Biochemist: The target is the neprosin PEP catalytic domain-containing protein from Acer saccharum.

Target sequence: MEHILQILYEVGVEAGRDNSEPDGKTKYAVFQTKPNTNVKYNGAKAIIDLYNPAVKQNQISMAQIWIEAGPPAELNGIQFGWADPNTGNWWLVVENRISIGYWPKELFTHLNDGASFVQYGGWTYNSPDGLSPPMGSGRFASGNLKQSCFFAQIELMNTNNNLVDATEDILQRFVDSDKCYSAKFWGYQGSVLGQSFSFGGPGGQCNAA

Starting minibinder: MKKEKEEFEKYLKEFLEELKKAKKGDEFTQTISSKDNSWPLIIIRLFDDDDDDNKLLEVKIFNAKGKKYKLKKKK

Structural biologist: Every structure and outcome we discuss is computed, not measured.

Biochemist: Does V59E/I61H in the binder compromise predicted binding relative to the starting design?

Structural biologist: Yes, severely. Both residues lie on the binder's third strand and hydrogen-bond through their backbones to target A46 and A44. V59 rests against target I65 and F80, and I61 against I65, I67 and I78. The variant has no reliable placement, probably because this greasy patch cannot accommodate charged or polar groups.

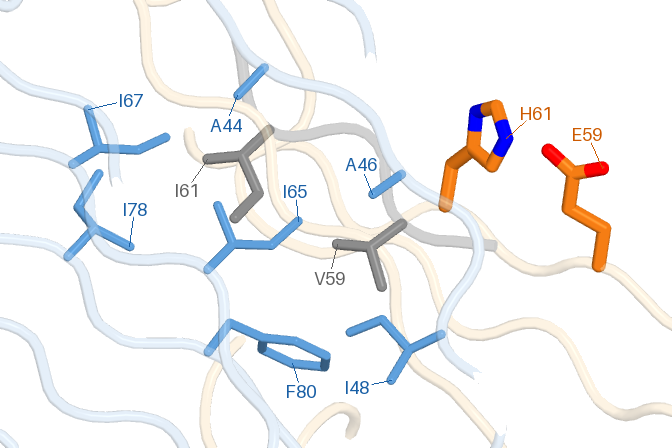
V59E/I61H laid onto the earlier pose near target I65, I67 and F80, with old side chains gray, new ones orange and target residues blue. The close-ups each come from a single predicted structure, whose polar contacts are dashed; a bond that most other predictions lack is treated as absent in the text.

Biochemist: True or false: I42W/N54V would boost predicted affinity.

Structural biologist: False; it falls sharply, and the binding mode becomes uncertain. Binder I42, on the second strand, originally touches target F80 and L92, while loop residue N54 hydrogen-bonds to target D49 and Y51. Tryptophan may be too bulky, and valine cannot make the amide's bonds. Either could be responsible.

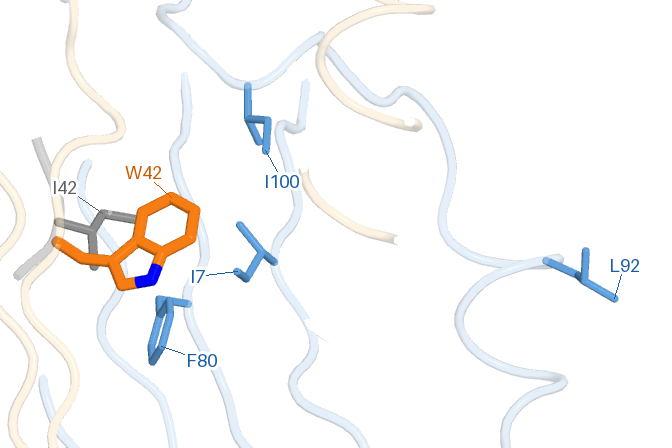
I42W beside target I7, F80 and L92.

Biochemist: With L19Y/K20E, would the modelled complex be more or less stable?

Structural biologist: More stable, so this becomes the current lead. In the binder's first helix, L19 touches target W90, whereas Y19 meets W82, plausibly a favorable aromatic pairing. K20 only grazes the target, and E20 makes no lasting contact. The binder also resettles, bringing its I61 against target F80 and its L16 against W91, so neither change earns sole credit.

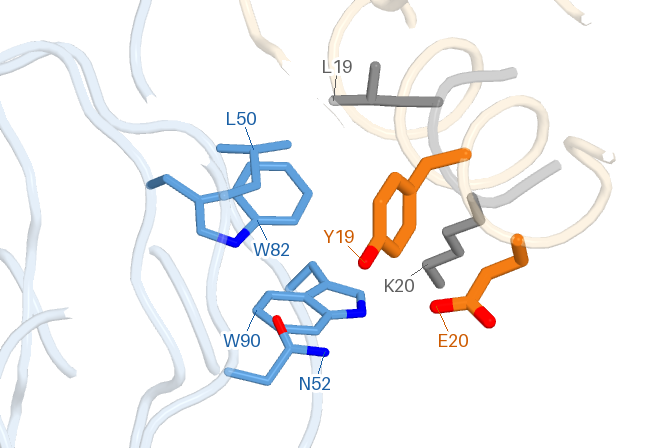
L19Y/K20E near target W82 and W90, with the old binder laid onto the new pose.

Biochemist: Does K55I/K74R compromise predicted binding relative to the current lead?

Structural biologist: Yes, greatly. Binder position 55, on the third strand, keeps its backbone bond to target L50, and isoleucine adds side-chain contact there. Position 74 stays off the interface. Yet the binder moves, and the contacts its L16 and I61 have just gained disappear. The local contacts don't explain so large a drop.

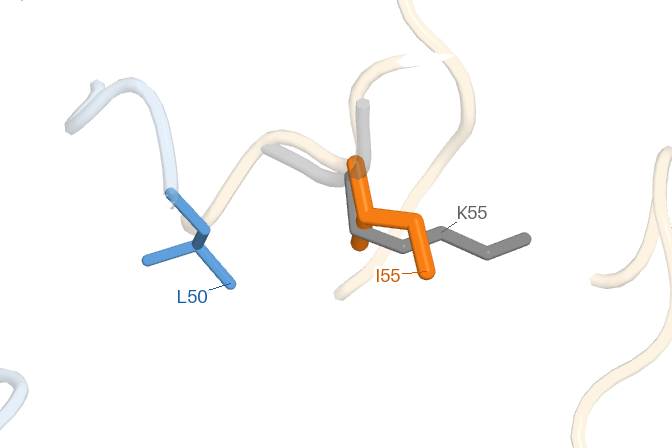
K55I beside target L50.

Biochemist: True or false: L12A/K55I would raise predicted affinity.

Structural biologist: False; it drops steeply. In the first helix, alanine still reaches target L92, though it offers less nonpolar surface than leucine. Binder I55 again touches target L50, but the binder shifts, its F62 leaving target L163 and its N63 no longer nestling against N42.

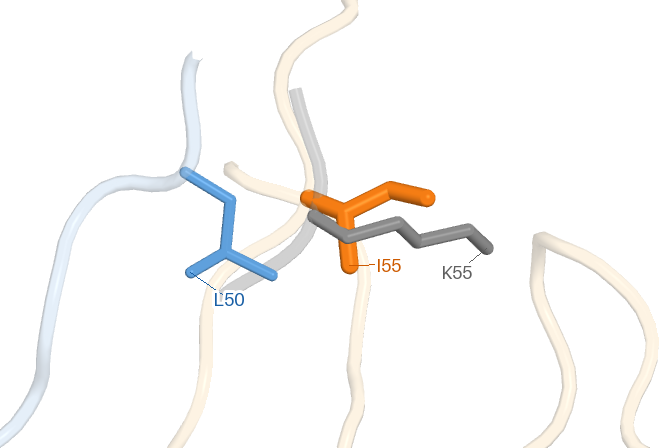
K55I next to target L50.

Biochemist: Would Y19L/K55I make the modelled complex more or less stable?

Structural biologist: Much less stable. Binder residue 19 returns from target W82 to W90, and the newer contacts of binder L16 and I61 vanish. I55 touches target L50 as before. K55I is never tested alone, but its presence in all three of these designs makes it suspect.

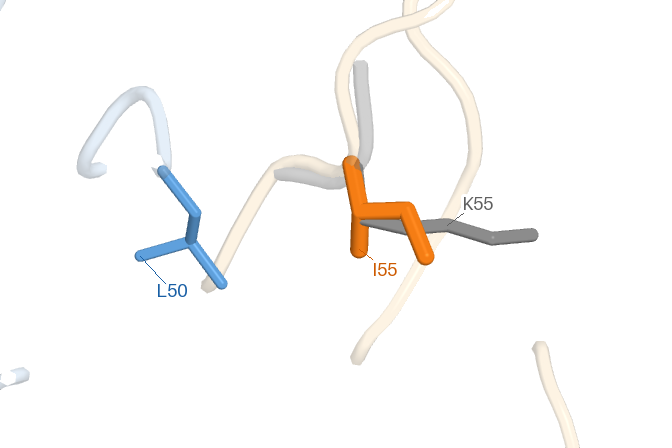
K55I and target L50.

Biochemist: Does E9I/F62V compromise predicted binding?

Structural biologist: Yes, it does. Binder position 9, in the first helix, trades target L5 for Y9. On the third strand, F62 spans target M157 and L163, whereas valine touches G43 and M157 but misses L163. The shorter reach may be the cost.

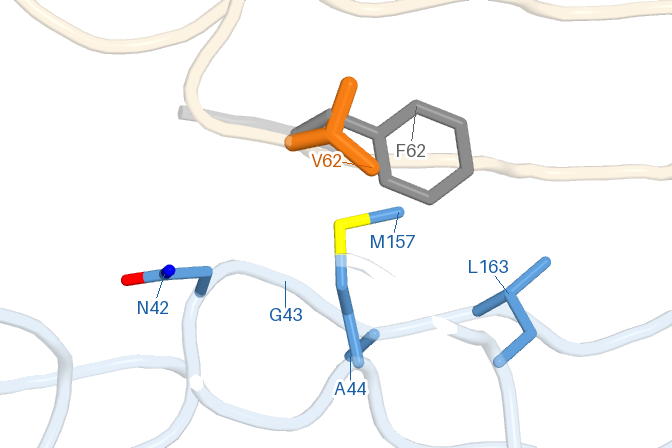
F62V near target G43, M157 and L163.

Biochemist: True or false: I42K/L57K would strengthen predicted binding.

Structural biologist: False; it weakens drastically, with no dependable pose. In the current lead, binder I42 lies against target F80, and L57 touches target L50 while its backbone pairs with I48. Burying lysine charges among these nonpolar side chains is probably costly.

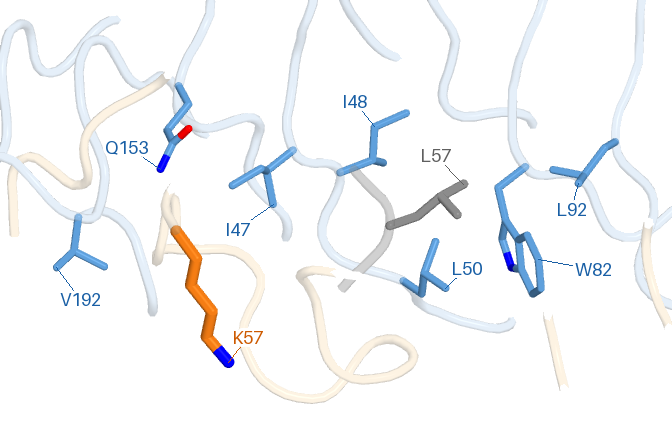
L57K laid onto the earlier pose near target I48, L50 and W82.

Biochemist: If I61N/K68Q went in, would the modelled complex be more or less stable?

Structural biologist: Far less stable, and the binder cannot be placed with confidence. Its K68, in the second helix, has no persistent target contact, but I61 sits among target I65, I67 and F80. The likelier culprit is asparagine, a polar group in a nonpolar pocket, echoing the design with histidine there.

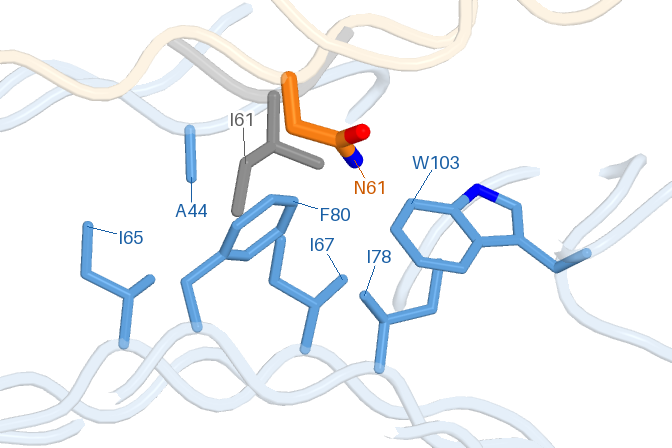
I61N among target I65, I67 and F80.

Biochemist: Does E20D/L56E compromise predicted binding?

Structural biologist: Yes, it loses ground. Binder position 20 stays clear of the target. L56, on the third strand, covers target I47, D49 and F150. Glutamate keeps only the I47 packing and brings its charge near target D49, which probably repels it. The pose moves, and the binder's own D49 loses its salt bridge to target K146.

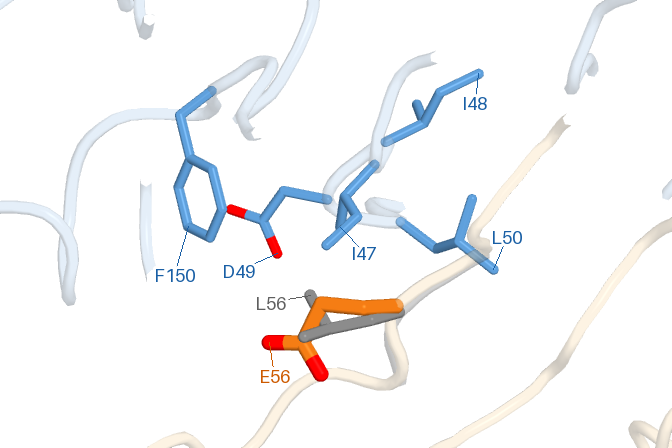
L56E near target I47, D49 and F150.

Biochemist: True or false: I42M/N54L would boost predicted affinity.

Structural biologist: False; it goes down a long way. Binder M42 retains target F80 and adds W103. L54 finds target F150 but gives up asparagine's hydrogen bonds to D49 and Y51. The binder's first helix also loses contact with target W91 and L92. As with valine at 54, the missing polar bonds may matter, though position 42 changes both times.

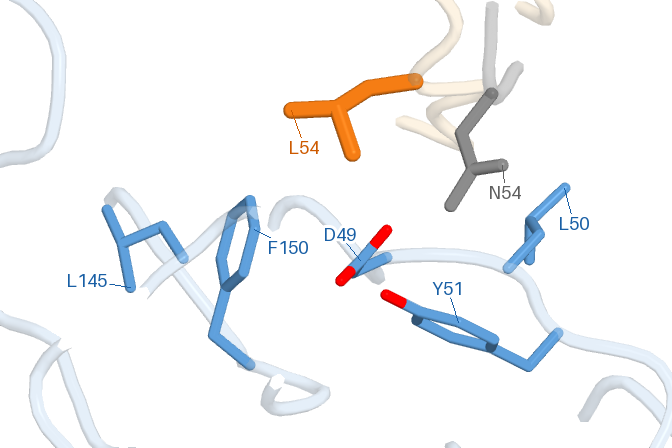
N54L near target D49, Y51 and F150.

Biochemist: With L16A/K72M, is the modelled complex more or less stable?

Structural biologist: Less stable. Binder L16 reaches from the first helix to target W82 and W91, whereas alanine merely brushes W90, and the pose changes. Position 72 makes no regular contact either way, so lost packing against the tryptophans is the likelier cause.

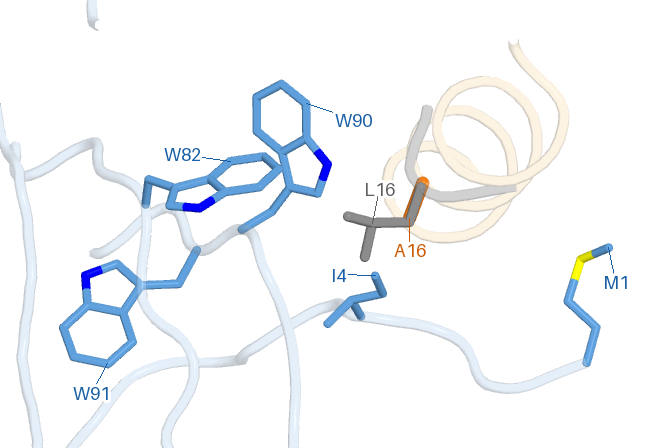
L16A near target W82, W90 and W91.

Biochemist: Does Y19L/N63V compromise predicted binding?

Structural biologist: Yes, badly. Just past the third strand, binder V63 preserves asparagine's contacts with target N42, including the backbone bond, and adds I67 and L111. But L19 again swaps target W82 for W90, and binder I61 leaves target F80. Both designs that undo Y19 fare poorly, suggesting that it matters, although each carries another change.

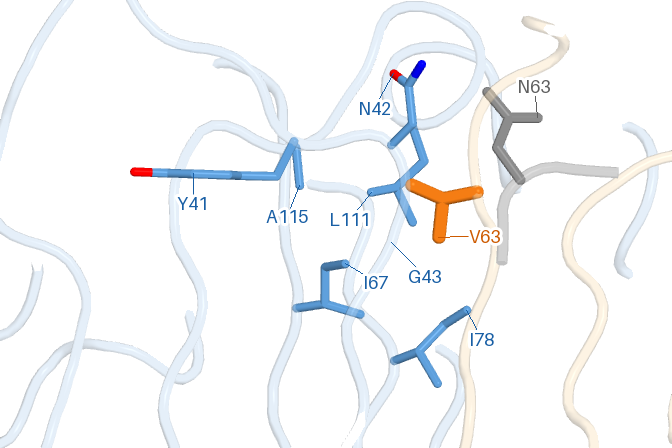
N63V near target N42, I67 and L111.

Biochemist: True or false: D36N/I44L would increase predicted affinity.

Structural biologist: True, it goes up, and this becomes the current lead. Binder loop residue D36 only skims target K105, and asparagine makes no steady contact. On the second strand, L44 touches target F80 just as isoleucine does. The binder repositions, its K5 gaining target W103, its L12 gaining F80 and its N63 gaining N112. Leucine's shape may allow a better fit, but the two changes cannot be separated.

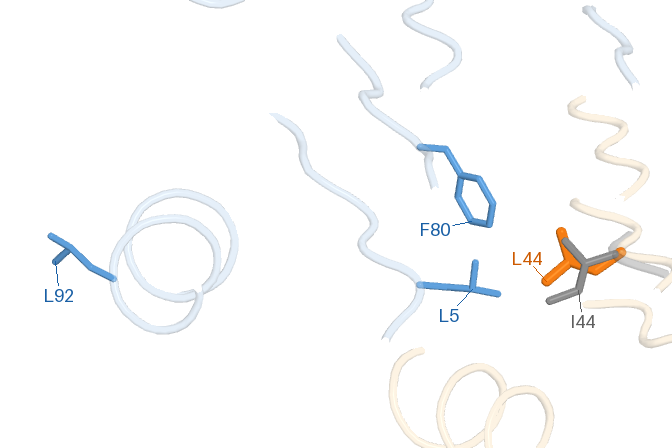
I44L near target L5, F80 and L92.

Biochemist: Would F62V/K73R leave the modelled complex more or less stable?

Structural biologist: Less stable. Binder V62 again keeps target M157 and picks up G43 but loses L163, while position 73 remains away from the target. The same loss with a different partner change strengthens the case for phenylalanine.

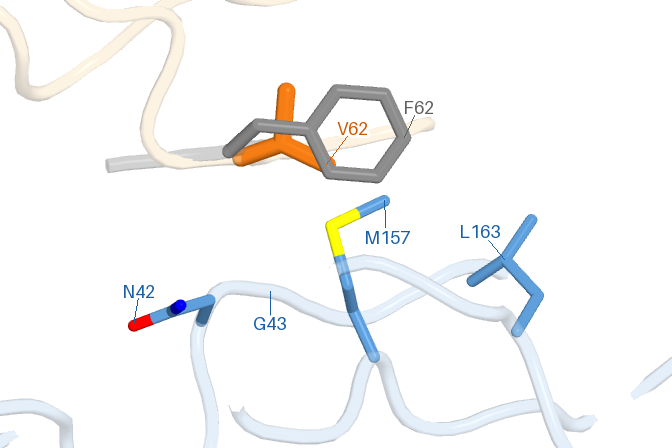
F62V beside target G43, M157 and L163.

Biochemist: Which design comes out best overall?

Structural biologist: The one carrying L19Y/K20E/D36N/I44L. It is predicted to bind far better than the starting design, with a confidently modelled interface.

Its sequence: MKKEKEEFEKYLKEFLEEYEKAKKGDEFTQTISSKNNSWPLIILRLFDDDDDDNKLLEVKIFNAKGKKYKLKKKK

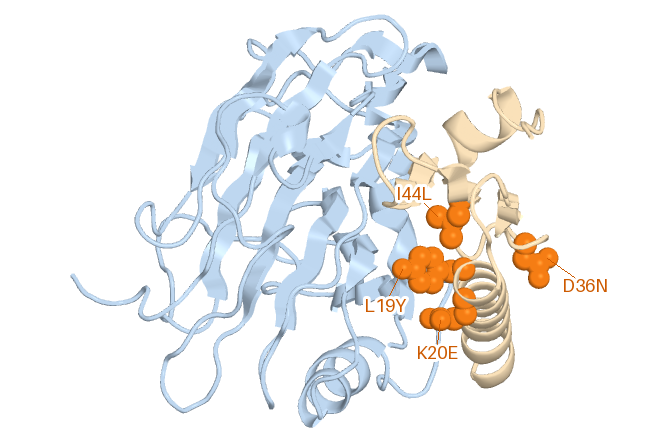
The whole final complex, with the target pale blue, the binder pale orange and side chains that differ from the start as orange spheres.

Biochemist: What does this target want from a binder?

Structural biologist: The predictions favor a strand, binder residues 55 to 63, that pairs through its backbone with the target between N42 and L50. They favor nonpolar side chains along it: L56 against target I47 and F150, L57 against L50, V59 and I61 in the patch formed by I65, I67 and F80, and a large F62 reaching M157 and L163.

Binder I42, L44 and L12 complete the cover over target F80, while L16 and an aromatic Y19 meet W82. At the margin, the models favor keeping binder N54 for its hydrogen bonds to target D49 and Y51. They also retain salt bridges from binder D49 and D51 to target K146 and from E58 to K45, though no change tests those directly.

Since the changes come in pairs, individual preferences are inferences. The predictions argue against polar or charged groups at binder positions 42, 57, 59 and 61, an acid at 56, smaller side chains at 12, 16, 19 and 62, and nonpolar replacements at 54, 55 and 63, even where these add contacts.